A phenylalanine on a strand of the target, the UPF0235 protein C4553_01400, marked one side of the site, with an arginine-bearing loop on the other. The binder was a helical minibinder of 78 residues. All structures and binding outcomes here came from computation, and none was measured.

Target sequence: MKIFVKAKPNSKTEKVEQINEANFNVFVKEPPVQGKANKAIILALARHFNTSPSKISIISGHNSRQKVIKIIE

Starting binder: SLLELMRKAAEDPVNFGFLLHKVSRAILRDEFGIDPDNSSEEEAELQSEIYDRLEAEYAEYGDPEIALRRVLEILARR

From the binder's second helix, Phe18 lay against target Lys2, Ile3, Phe4, Ala22 and Val68, and His21 reached target Phe4, Ser60 and Gln66. From the third, Tyr51 rested on target Phe4 and Gln66, Glu45 and Asp52 formed salt bridges with target Arg65, and Glu55 formed one with target Lys6. Each candidate carried replacements in the binder and was compared with the template, the best design up to that point.

## Candidate 1: position 41

With glutamine in place of Glu41, the complex showed severely impaired predicted binding. Glu41, on the third helix, had only grazed target Gln34, and the variant had no reliable docked position. Glutamine keeps the shape but removes the charge, which may have mattered near a lysine- and arginine-bearing surface. The slight contact alone did not explain the loss.

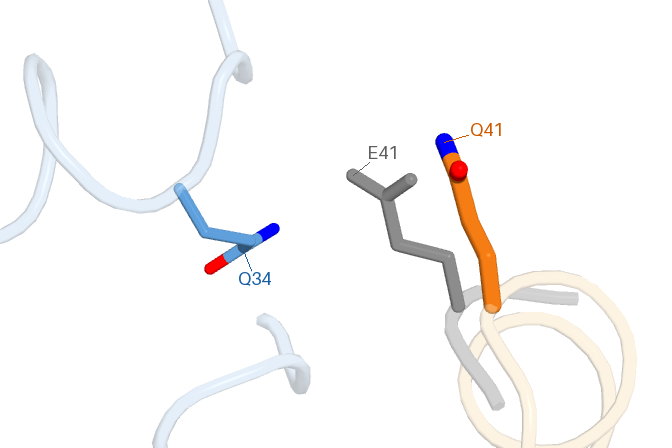
Glutamine in place of Glu41, overlaid on the earlier pose near target Gln34, with the old side chain gray, the new one orange and target residues blue. Throughout, dashed lines are the polar contacts of just the one model drawn; some don't hold up in repeat predictions, and the text doesn't count them.

## Candidate 2: position 48

Tyrosine in place of Ser48 gave a candidate predicted to be far looser than the template. The third-helix serine had hydrogen-bonded to target Ser64, Gln66 and the backbone of Arg65, while nestling against that arginine. No dependable arrangement emerged with tyrosine, whose ring probably could not fit where a small hydroxyl had sufficed.

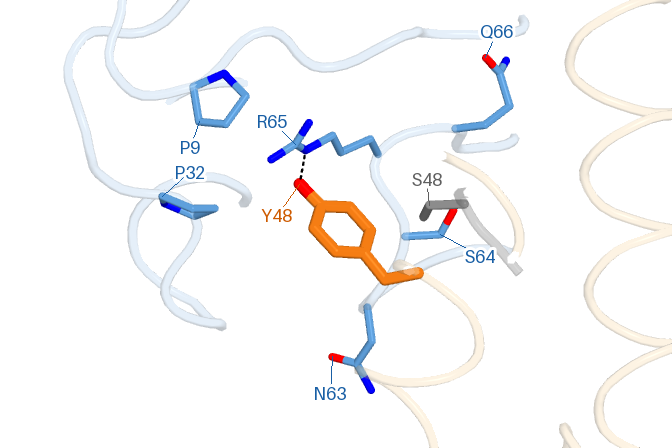
Tyrosine in place of Ser48, with target Asn63, Ser64, Arg65 and Gln66 among the residues drawn.

## Candidate 3: position 17

What leucine in place of Gly17 did to modelled binding was reduce it sharply. The glycine, on the second helix, had made a backbone hydrogen bond to target Asn23. The variant could not be placed with confidence, suggesting that a side chain obstructed this close approach.

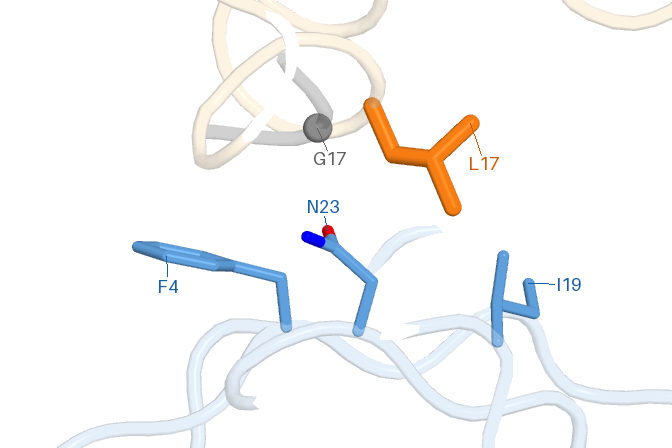
Leucine in place of Gly17, beside target Phe4, Ile19 and Asn23.

## Candidate 4: position 47

Lysine in place of Gln47 made the binder bind much worse in the prediction. Gln47, on the third helix, had only brushed target Gln66, and the variant's placement was uncertain. A positive charge may have been unwelcome near target Arg65, though the contacts did not establish that.

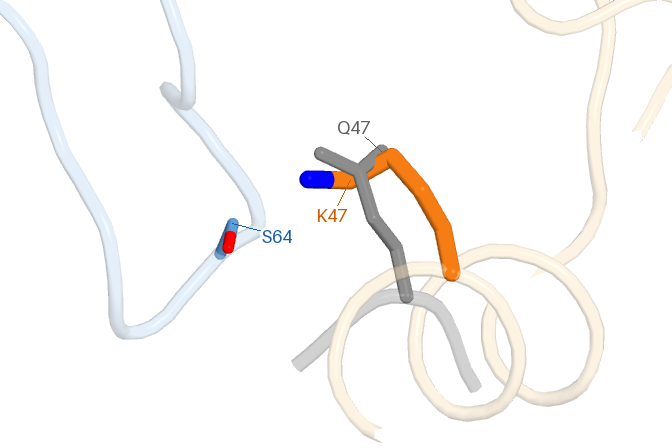
Lysine in place of Gln47, near target Ser64.

## Candidate 5: position 14

After aspartate went in place of Val14, computed binding was heavily impaired. This loop residue had hydrogen-bonded to target Asn23 through its backbone, and the variant found no convincing pose. Aspartate holds its charge close to the main chain, where it might have disturbed the loop or that bond.

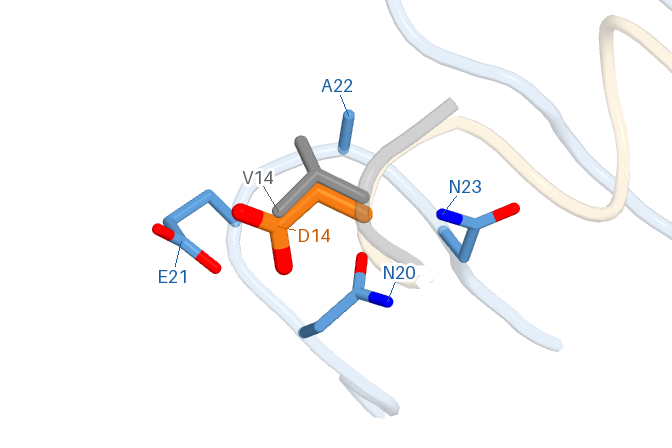
Aspartate in place of Val14, overlaid on the earlier pose by target Asn20, Glu21, Ala22 and Asn23.

## Candidate 6: position 52

The candidate with glutamate in place of Asp52 was expected to be much looser than the template. The third-helix aspartate had combined a salt bridge to target Arg65 with a hydrogen bond to target Gln66. Glutamate kept the charge, yet no trustworthy complex formed. Its extra methylene presumably carried the carboxylate beyond the spot that served both partners.

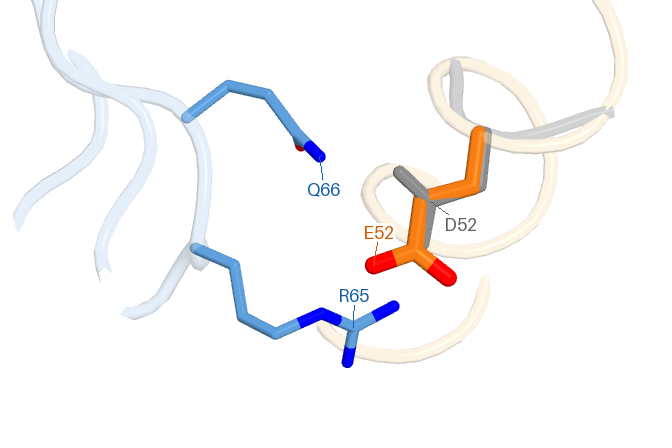
Glutamate in place of Asp52, overlaid on the earlier pose with target Arg65 and Gln66.

## Candidate 7: position 17

The effect of arginine in place of Gly17 was a large reduction in predicted binding. Where glycine had offered its backbone to target Asn23, arginine left the docking unresolved. Since a charged side chain fared like the greasy leucine, bulk seemed the likelier problem.

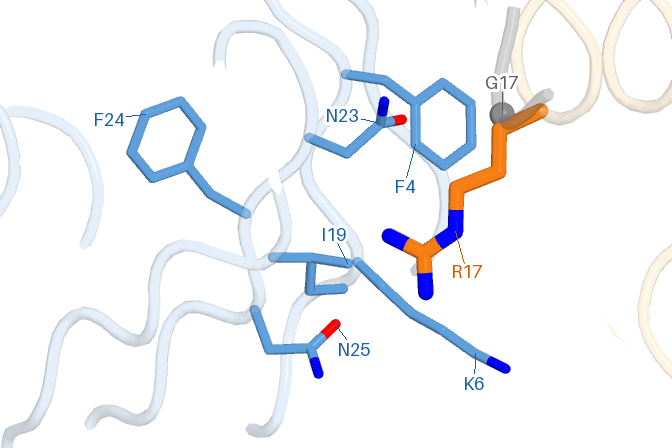
Arginine in place of Gly17, with target Phe4, Lys6 and Asn23 among the residues drawn.

## Candidate 8: positions 17 and 44

Asparagine in place of Gly17, with leucine in place of Ala44, made the modelled binder bind far worse. Gly17 had bonded to target Asn23, and Ala44, on the third helix, had sat against target Asn63. The variant lacked a credible pose. Both replacements added bulk at close approaches, so neither could be blamed alone.

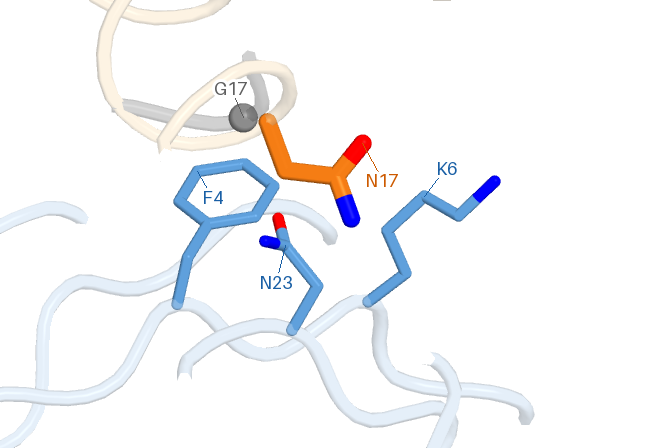
Asparagine in place of Gly17, overlaid on the earlier pose near target Phe4, Lys6 and Asn23.

## Candidate 9: position 44

With glycine in place of Ala44, the complex showed improved predicted binding. Alanine had pressed on target Asn63, whereas glycine only skimmed Asn63 and Ser64. The backbone of binder Ser39 gained a hydrogen bond to target Asn63, and binder Glu41 gained one to the backbone of target Gln34. Hydrogen bonds from binder Pro13 to target Asn20 and from binder Ser48 to target Gln66 were lost.

Removing the methyl group apparently let this end of the helix settle closer to the target's loops, outweighing glycine's usual cost to helix stability. This candidate became the template.

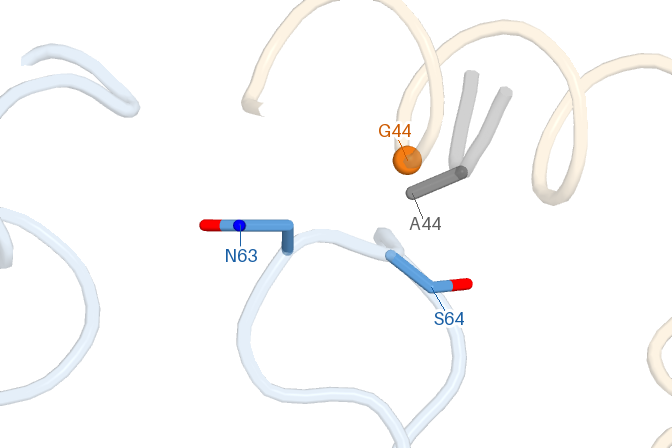
Glycine in place of Ala44, beside target Asn63 and Ser64.

## Candidate 10: position 14

Glutamate in place of Val14 was predicted to be tighter than the template. Valine's backbone hydrogen bond to target Asn23 gave way to a faint contact, so the contacts did not explain the gain. Glutamate may have held its charge farther into solvent than aspartate could, although the two were tried on different templates. Glu14 was carried forward with Gly44.

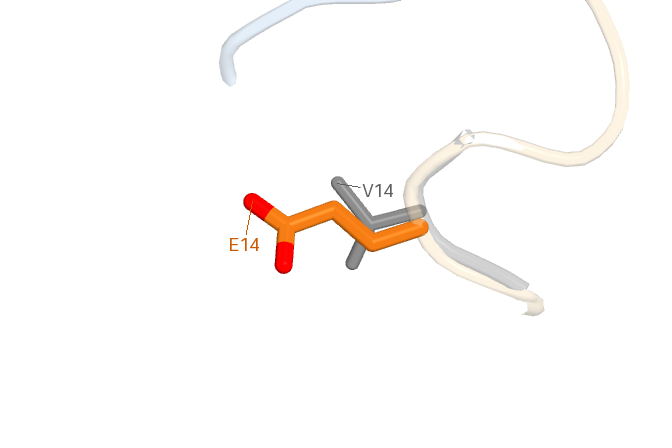
Glutamate in place of Val14, with no target residue close enough to be drawn.

## Candidate 11: positions 17 and 44

What glutamine in place of Gly17 and alanine in place of Gly44 did together was greatly reduce computed binding. In the template, Gly17 had lightly touched target Phe4, and Gly44 had skimmed target Asn63 and Ser64. The variant had no secure placement. Earlier candidates had favored glycine at each position, so both replacements may have contributed.

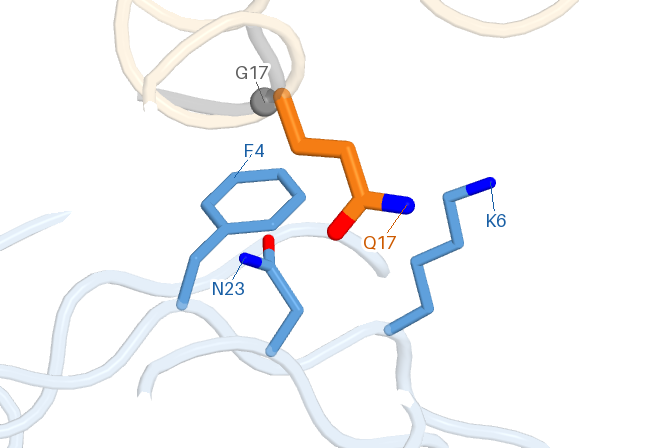
Glutamine in place of Gly17, overlaid on the earlier pose near target Phe4, Lys6 and Asn23.

## Candidate 12: position 60

With lysine in place of Glu60, the binder was predicted to bind about as before. Neither side chain at this third-helix position kept up any contact with the target, which plausibly explained why reversing the charge mattered so little. The template kept Glu60.

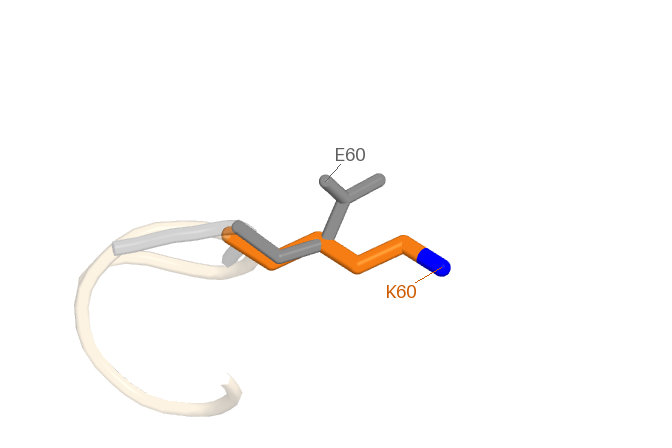
Lysine in place of Glu60, with no target residue near enough to be drawn.

## Candidate 13: positions 22 and 51

Following the introduction of glutamate in place of Lys22 and phenylalanine in place of Tyr51, modelled binding improved. Position 22, on the second helix, had no lasting target contact before or after. Phe51 lay against target Phe4, Lys6 and Gln66, just as the tyrosine had in the template, so the hydroxyl seemed dispensable. Shedding it may have suited that contact, or the added negative charge may have complemented the target, but the contributions could not be separated. Both replacements entered the template.

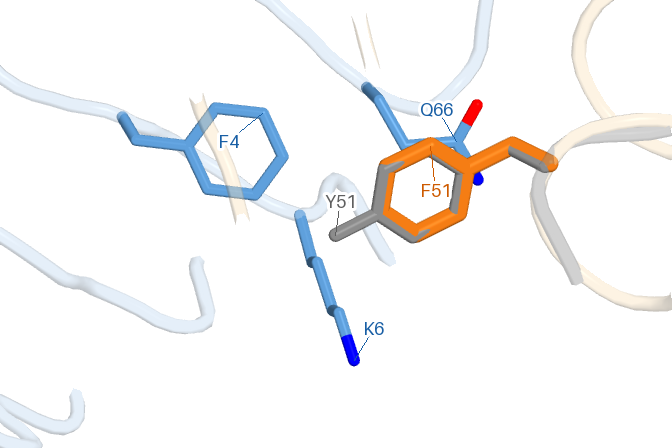
Phenylalanine in place of Tyr51, against target Phe4, Lys6 and Gln66.

## Candidate 14: position 21

Phenylalanine in place of His21 came out looser than the template in the prediction. Histidine had leaned on target Phe4 and hydrogen-bonded to target Ser60. Phenylalanine spread across target Phe4, Ser60, Gly61, Gln66 and Val68 but could not make that bond. The broader packing apparently failed to repay the lost polar interaction, and His21 stayed.

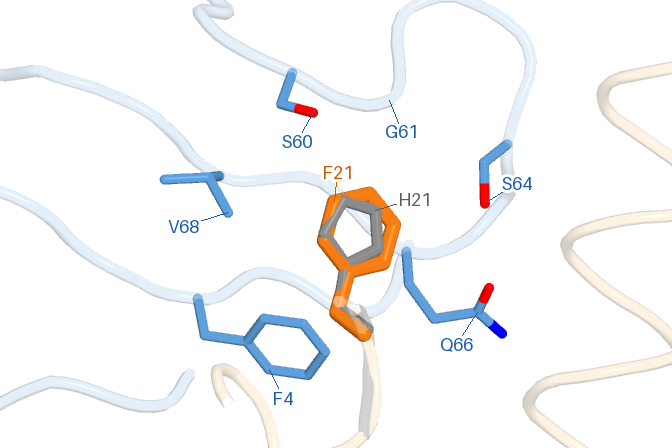
Phenylalanine in place of His21, with target Phe4, Ser60, Gly61, Ser64, Gln66 and Val68.

## Candidate 15: positions 41 and 51

The combined effect of glutamine in place of Glu41 and leucine in place of Phe51 was a steep fall in predicted binding. Glu41 had been bonded to the backbone of target Gln34, and Phe51 had covered target Phe4, Lys6 and Gln66. The variant yielded no reliable complex. Gln41 alone had done similar harm in the starting design, so leucine's own effect remained unknown.

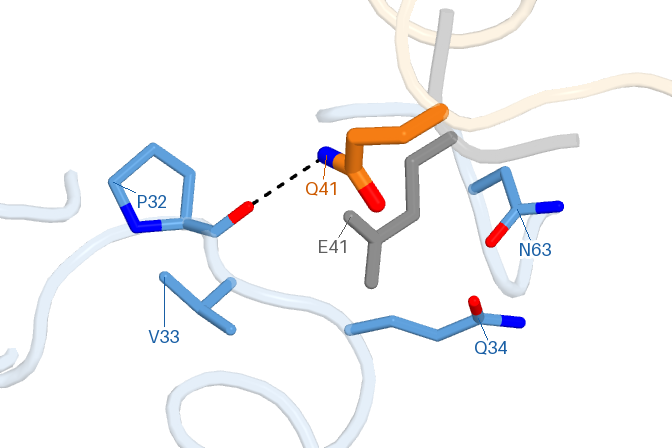
Glutamine in place of Glu41, near target Pro32, Val33, Gln34 and Asn63.

## Candidate 16: position 51

Histidine in place of Phe51 made the binder bind worse by computation. The new ring still met target Phe4 and Gln66 but lost target Lys6, while binder His21 picked up a contact with target Val68. A smaller, more polar ring probably covered this patch less well than phenylalanine, which was retained.

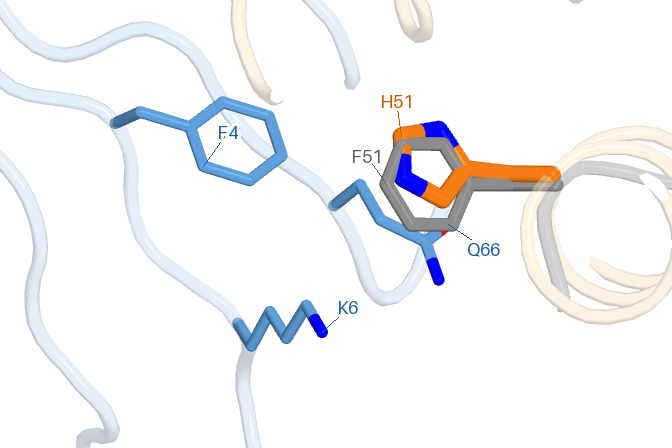
Histidine in place of Phe51, with target Phe4, Lys6 and Gln66.

## Candidate 17: position 21

With leucine in place of His21, the complex showed greatly impaired predicted binding. Leucine rested on target Phe4 and Gln66, but the hydrogen bond to target Ser60 was gone. Phenylalanine had lost the same bond at less cost, suggesting that both histidine's flat ring and its polar nitrogen were useful. The template was unchanged.

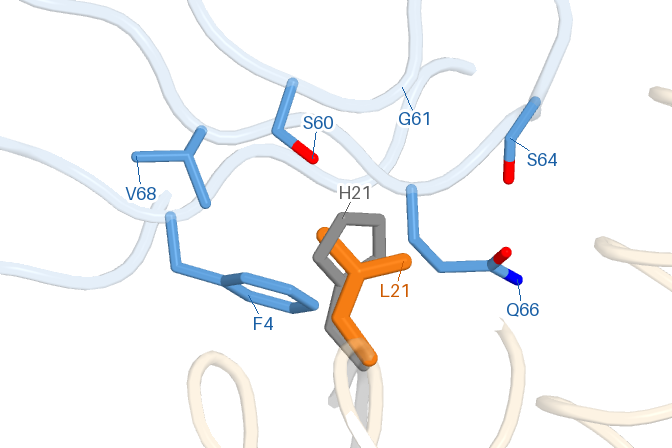
Leucine in place of His21, with target Phe4, Ser60, Gly61, Ser64, Gln66 and Val68.

## The best design and what the target favored

The best design was candidate 13, carrying Glu14, Glu22, Gly44 and Phe51. It was predicted to bind far better than the starting binder, with a confidently modelled interface.

Final binder: SLLELMRKAAEDPENFGFLLHEVSRAILRDEFGIDPDNSSEEEGELQSEIFDRLEAEYAEYGDPEIALRRVLEILARR

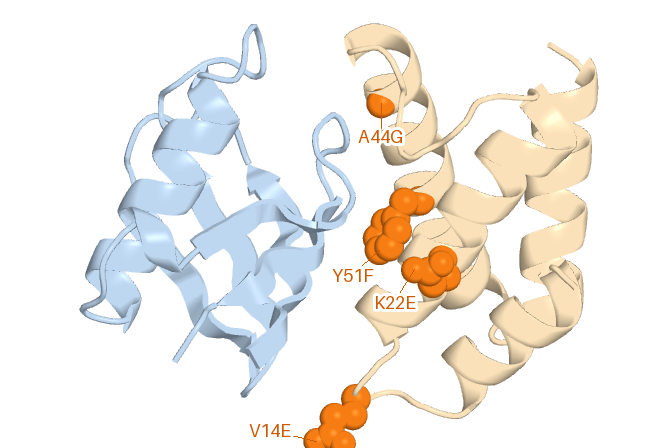
The whole final complex, with the target pale blue, the binder pale orange and side chains that differ from the start as orange spheres.

The predictions favored a cluster of binder rings around target Phe4. Phe18 covered the neighboring strand surface, though it was never varied. Position 51 did best with a six-membered aromatic ring that also reached target Lys6 and Gln66. Position 21 favored histidine, which could both pack and hydrogen-bond to target Ser60, a partner it shared with binder Arg25.

Around target Arg65, the favored binder residues were polar and closely sized: a small serine at 48, and aspartate rather than glutamate at 52. Binder Glu45 and Glu55, both untested, completed the salt bridges to target Arg65 and Lys6. Glycine was preferred at binder positions 17 and 44, the latter accompanied by hydrogen bonds from Ser39 and Glu41 to the target's loops. At the edge, position 14 favored glutamate.

The predictions argued against added bulk at binder positions 17, 44 and 48, aspartate at 14, lysine at 47, histidine at 51, neutralizing Glu41, and trading the hydrogen bond of His21 for purely nonpolar packing.